Designing a nanobody against an EthD family reductase

A helix-borne tryptophan is the landmark of this site on the target, an EthD family reductase. Valines and phenylalanines accompany it, and the wider site includes charged and polar residues.

Target sequence: MAEQAQPADDAEAVVYVIYQGTPADRFDRGYYLERHLPLVMHAWGRHGLERLTAFFPALEAPGTVAVCECRFRDEASIERSFNSPECEAVMADITRYTDLRSIQLRARPLR

Starting nanobody: EVQLVESGGGLVQPGGSLRLSCAASGGTISSYTMGWFRQAPGKEREFVAAIRPSSGRTAYADSVKGRFTISADNSKNTAYLQMNSLKPEDTAVYYCAKLMLIGVDDWGQGTLVTVSS

Folding the sequences together gives this model.
């Protein structure tokens, strides 16, 4: 199960992974929360990924289908995760829950 | 935005070979992971192979290990999938993908591979 709480650390590097589409597009929320996000934590926890938090729209409408907030210890942790041997297993699992494209945005927590 | 154009699909007999190409424009493939996925009629799109061109590191789905080889030519900004010992169950539309962190940023349009006698 994906972790719920966010750390209160202002040194973090944050990535938002945003899936856009419609309610008719496939996004298997159960698989995402119960299988994919735990896989990602297992793969990248050792490389500095600290927390994953998933958000789904409160209302069904075209637009945002899902958002994942990915909190890393620091910017170097993002690079270690992307360049790790575990990365391919994470990427291989994506189509188990969606065929949607994602947009990935870097963010800095507000203090 | 990266544009991905697949080519090389077609009809081939069981046991045959095909080589797929994925030419990328609008970005340099050494900056991300290139992947191949496939989708048979009525099935979910599934992972086939991936390469990180900067390091040459590769990964394969169990169903294709030993038969398929992914490679990249950074000078041509192109990824390749060499498919040997093809089986009827390899019949699918093959999609090239640009992969970042947790998601697919861009999909190609797909190229059909049909393995039939």

That tryptophan is target W44, which the binder reaches with its CDR3 loop. Numbering is sequential along each chain and follows no antibody scheme. Every structure and outcome here reflects a computed picture of the interface, not an experiment.

Round 1. Q: Binder I102, in CDR3, touches target V17 and W44. What does I102F do?

A: It is predicted to improve binding and becomes the incumbent. The ring keeps both contacts and adds target V15, V40, C70 and F72, probably filling this hydrophobic pocket more completely.

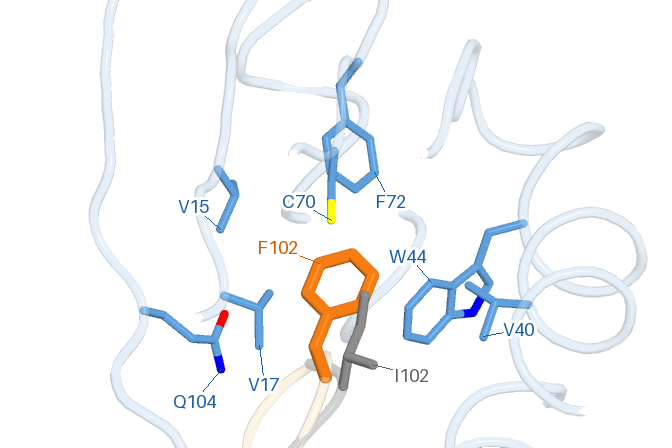
I102F among target V15, V17, V40, W44, C70 and F72, with the old side chain gray, the new one orange and target residues blue. These views use one predicted model apiece and draw its polar contacts as dashes; the text goes by what most predictions agree on, which may be fewer bonds.

Round 2. Q: Binder V104, in CDR3, pairs backbone to backbone with target S102. How does V104L fare?

A: It brings a large predicted loss. Leucine keeps the pairing and meets target I94, but binder D105 loses its backbone hydrogen bond to target R101. Valine's beta-branching, a fork next to the backbone, may help keep this stretch extended.

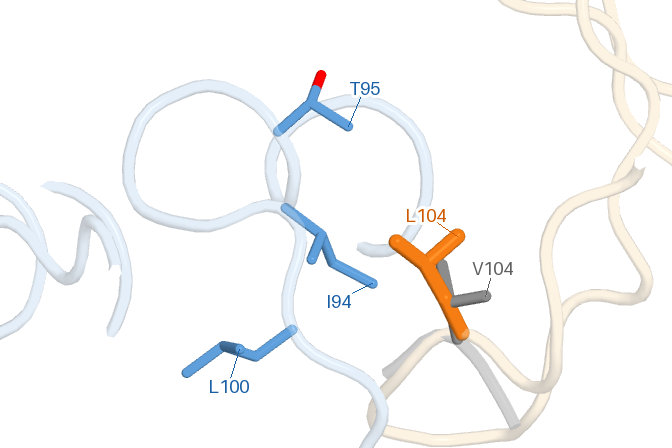
V104L beside target I94, T95 and L100.

Round 3. Q: Binder R52, in CDR2, lies against target F82 and hydrogen-bonds to its backbone and to target N83. What follows from R52I?

A: It comes out far behind in the prediction, with no reliable placement of the binder. Isoleucine's side chain cannot donate those hydrogen bonds, a plausible cause.

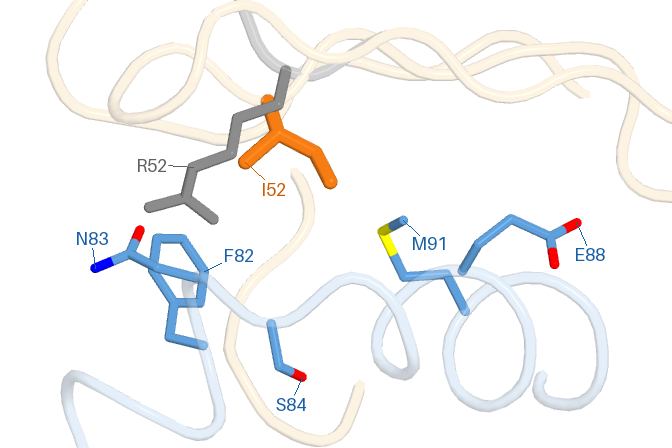
R52I near target F82, N83 and E88.

Round 4. Q: Binder L101, in CDR3, rests against target W44, S81 and F82. What about L101I?

A: It is predicted to be tolerated, without advantage, so the incumbent stays. Isoleucine touches the same residues, as might be expected of an equally sized hydrophobic side chain.

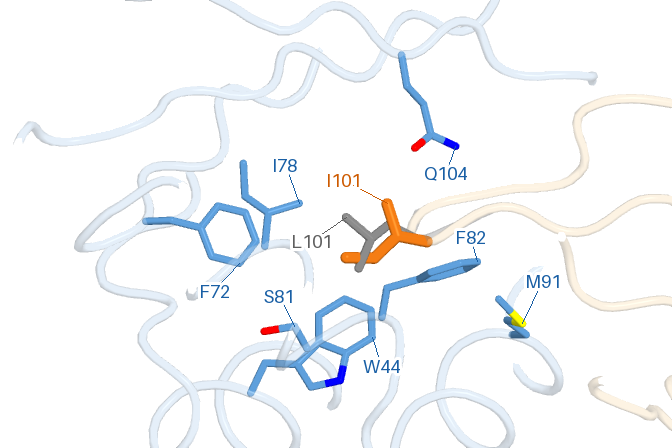
L101I with target W44, S81 and F82.

Round 5. Q: Binder R52 bonds to target F82 and N83, binder F102 fills the pocket, and CDR3's D106 forms a salt bridge with target R101. What do R52K, F102E and D106T do together?

A: They come out about level in the prediction and are not kept. K52 touches target N83, E102 meets target V17 and hydrogen-bonds to target H36, and T106 gives up the salt bridge. The new polar contact may offset lost packing, but the individual effects cannot be separated.

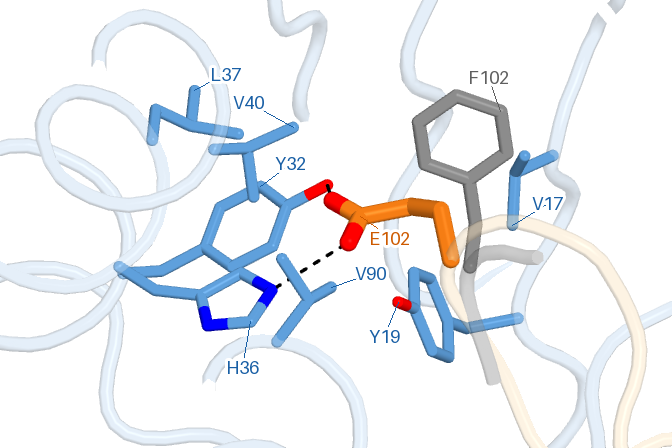
F102E among target V17, Y19, H36 and V40.

Round 6. Q: How does R52P, replacing the binder arginine that bonds to target F82 and N83, compare with the incumbent?

A: It is predicted to be severely damaging. Proline finds no lasting contact with the target; it probably lacks the reach, and it has no hydrogen to donate.

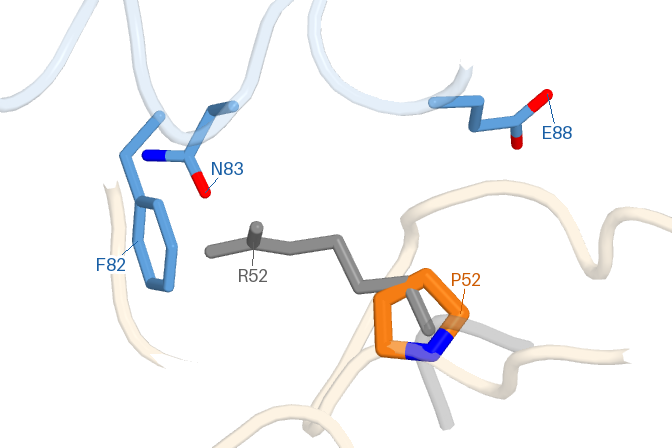
R52P near target F82, N83 and E88.

Round 7. Q: What if R52E reverses the charge of that same binder contact with target F82 and N83?

A: The predicted loss is large, and no trustworthy bound arrangement emerges. Glutamate cannot donate a hydrogen bond to a backbone carbonyl, and target E88 might repel it.

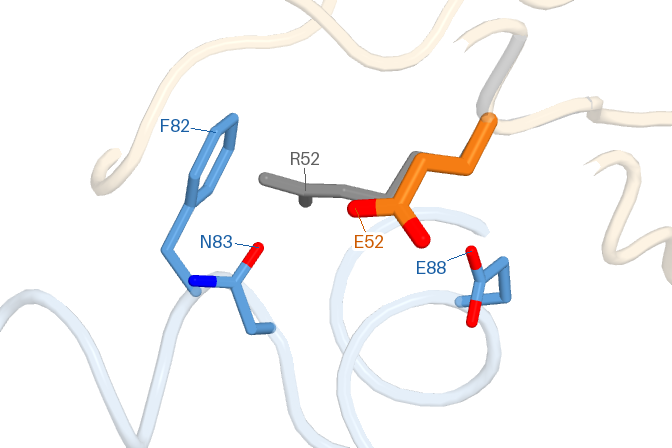
R52E laid onto the earlier design's pose, with target F82, N83 and E88.

Round 8. Q: In CDR3, M100 grazes target F82, M91 and Q104, while binder L101 and F102 press against target W44 and its neighbors. What comes of M100S, L101R and F102G?

A: Together they are predicted to impair binding greatly. The binder shifts: its R101 forms a salt bridge with target E79, its G102 pairs with the backbone of target S102, and its S100 skims target M91. Emptying the pocket may contribute, though no mutation is isolated.

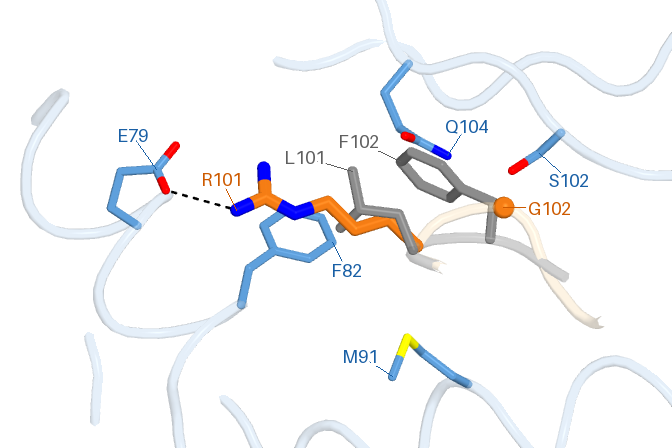
F102G and L101R with target E79, F82 and S102, the old binder laid onto the new pose.

Round 9. Q: Binder M100 lightly touches target F82, while the backbones of binder V104 and D105 bond to target S102 and R101, respectively. What about M100R, V104I and D105Q?

A: The trio comes out ahead in the prediction and becomes the incumbent. R100 meets target F82, bonds through its backbone to target Q104 and forms a salt bridge with target E79, although the target's positive R106 is close. I104 keeps the backbone pairing and adds target I94; Q105 makes only glancing contact. Added packing and charge pairing may both help, but the credit belongs to the set.

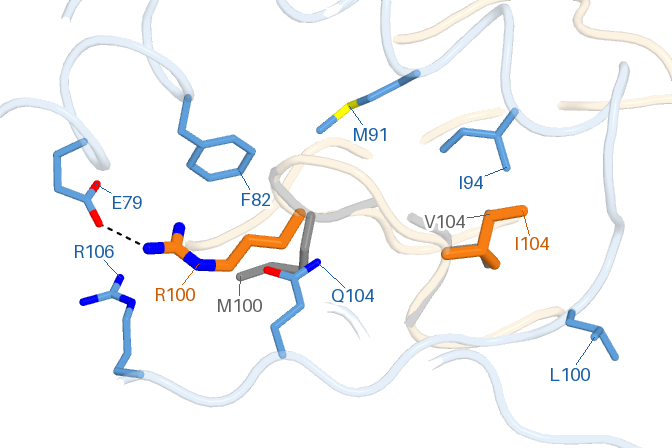
V104I and M100R with target E79, F82, I94, Q104 and R106.

Round 10. Q: Binder R52 engages target F82 and N83, binder L101 touches target W44, I78, F82 and Q104, and CDR3's G103 skims target I94. What do R52S, L101V and G103A yield?

A: A large predicted loss. A103 reaches target Y19, but S52 hardly meets target N83, V101 retains only target F82, and salt bridges to target E79 and E88 disappear. Losing the arginine is a likely contributor.

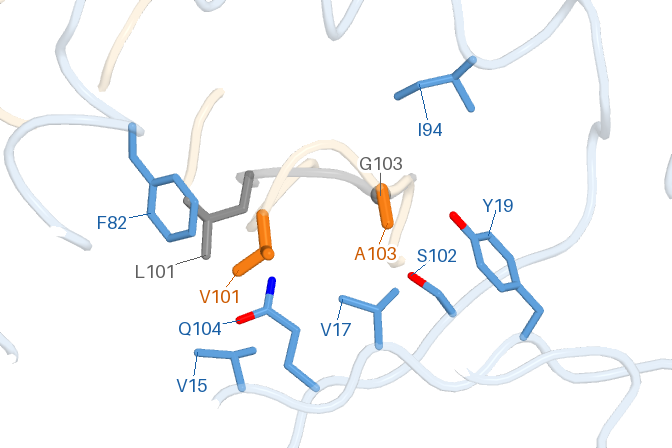
L101V and G103A with target Y19, F82, I94 and Q104.

Round 11. Q: Binder F102 now sits against target V17, V40, W44 and C70. What happens when F102Y adds a hydroxyl?

A: It comes out behind in the prediction. Tyrosine keeps those contacts and adds target F82 and V90, while binder R100 loses its salt bridge. The hydroxyl may be buried without a hydrogen-bond partner, whereas glutamate found one in round 5.

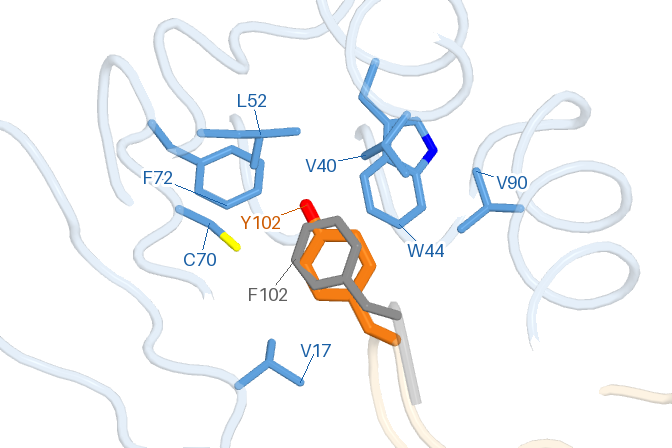
F102Y among target V17, V40, W44, C70 and V90.

Round 12. Q: Binder I104 touches target I94 and pairs with the backbone of target S102. How does I104Y do?

A: It is predicted to impair binding sharply. Tyrosine still meets target I94 and bonds to the backbone of target M91, but the pairing is gone. The bulky ring may pull the loop out of alignment.

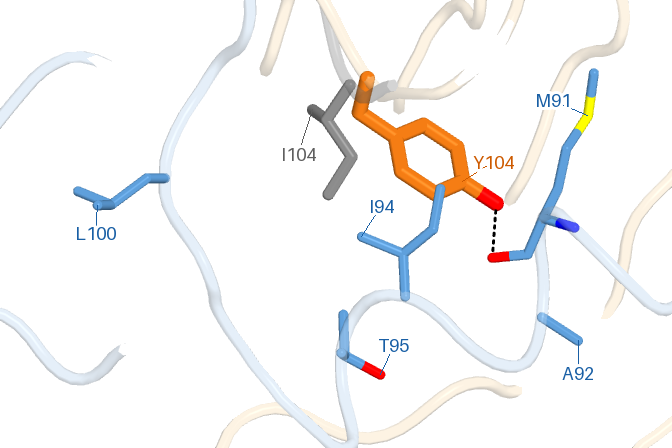
I104Y beside target M91, I94 and T95.

Round 13. Q: And I104L, which puts an isomer at that binder contact with target I94 and S102?

A: It falls far behind in the prediction. Leucine preserves both contacts and adds a hydrogen bond to target S102, so contacts do not explain the result. A preference for beta-branching would fit this and round 2.

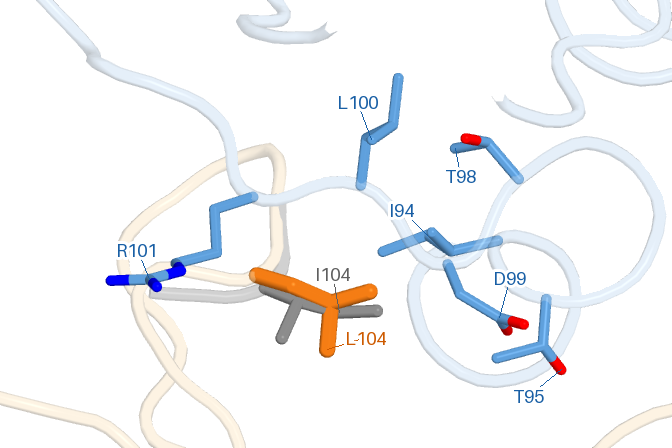
I104L beside target I94, T95 and R101.

Round 14. Q: Binder A50, in CDR2, just brushes target E88. What does A50L bring?

A: The prediction is essentially unchanged, and the incumbent keeps alanine. Leucine lies against target E88, M91 and A92, but extra packing on this helix apparently adds little.

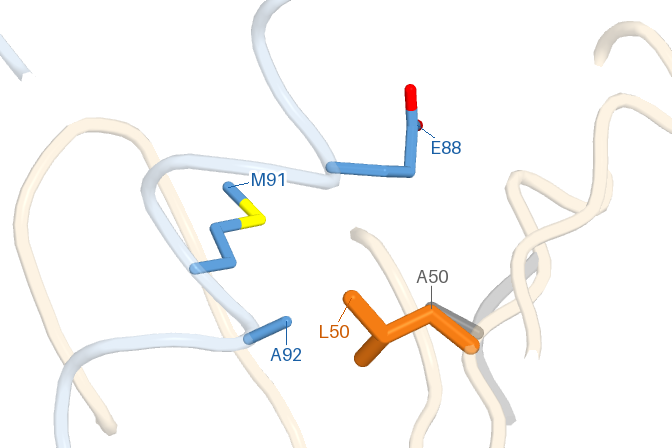
A50L with target E88, M91 and A92.

Round 15. Q: Binder L101 contacts target W44, I78, F82 and Q104. What happens when L101G removes its side chain?

A: The mutation is predicted to be advantageous and joins the incumbent. Glycine makes only faint contacts, but binder F102 gains target V15 and F82, and binder R52 regains its bond to the backbone of target F82. Extra room or flexibility may let the neighboring ring settle better.

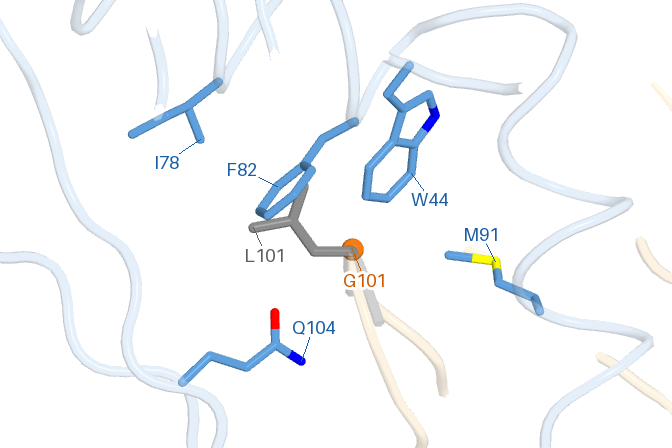
L101G with target W44, I78, F82 and Q104.

Round 16. Q: Binder R52 bonds to target F82 and N83, binder R100's backbone bonds to target Q104, and binder G103 skims target I94, S102 and Q104. What do R52E, R100L and G103P do?

A: They are predicted to be highly damaging, leaving the binder's position uncertain. R52E alone did likewise in round 7 and may suffice, so little can be said of the other mutations.

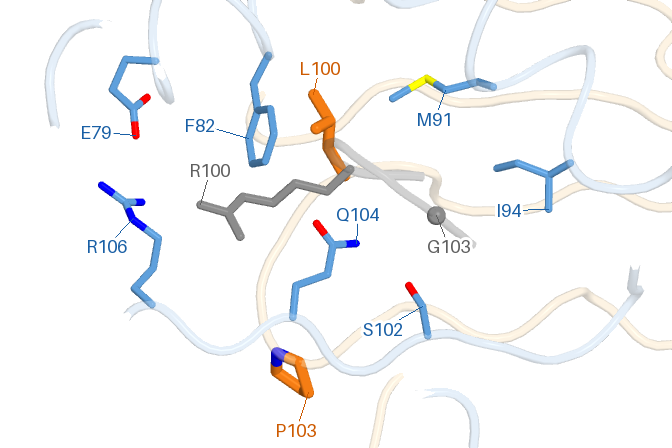
R100L and G103P laid onto the earlier design's pose, with target E79, I94, S102 and Q104.

Round 17. Q: Binder R52 still hydrogen-bonds to target F82 and N83. What is the effect of R52L?

A: It is predicted to impair binding, and the incumbent stands. Leucine scarcely reaches target N83, and binder F102 loses a backbone bond to target Q104. Again, a nonpolar side chain seems unable to replace a long hydrogen-bond donor.

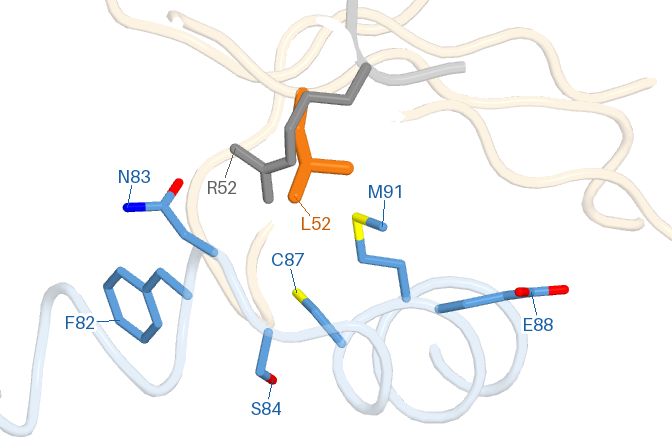
R52L near target F82, N83 and E88.

The best design overall comes from round 15. It carries M100R, L101G, I102F, V104I and D105Q, and finishes far ahead of the start in the prediction, with a confidently modelled interface.

Final nanobody: EVQLVESGGGLVQPGGSLRLSCAASGGTISSYTMGWFRQAPGKEREFVAAIRPSSGRTAYADSVKGRFTISADNSKNTAYLQMNSLKPEDTAVYYCAKLRGFGIQDWGQGTLVTVSS

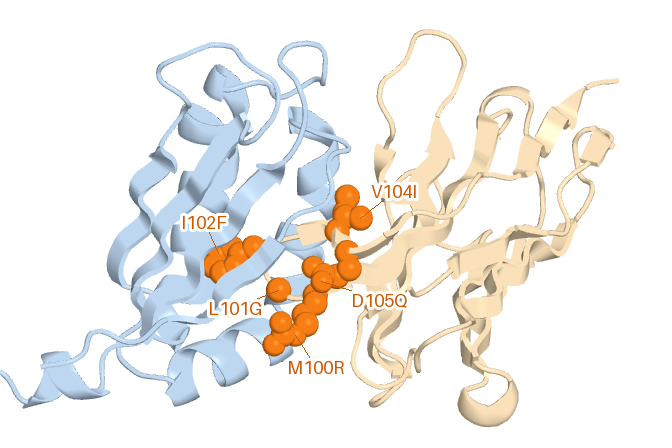
The final complex, with the target pale blue, the binder pale orange and side chains that differ from the start as orange spheres.

The predictions favor phenylalanine at binder position 102, filling the pocket around target W44, with glycine beside it at 101. At binder 104 they favor a beta-branched residue, valine or isoleucine, lying by target I94 and pairing with the backbone of target S102. At binder 52 they favor a long, positive hydrogen-bond donor for target F82 and N83: arginine, with lysine tolerated in one combination. Binder R100 and Q105 are supported only as part of a group.

The modelled interface also rests on unchanged residues. Binder F37, R45 and W107 surround target T95, and binder T33 and L99 cover target M91. Binder E44, R57 and D106 form salt bridges with target R26, E88 and R101, respectively.

The predictions argue against nonpolar or acidic residues at binder 52, tyrosine at 102, and leucine or tyrosine at 104. They seem to reward a well-seated loop more than extra contact alone.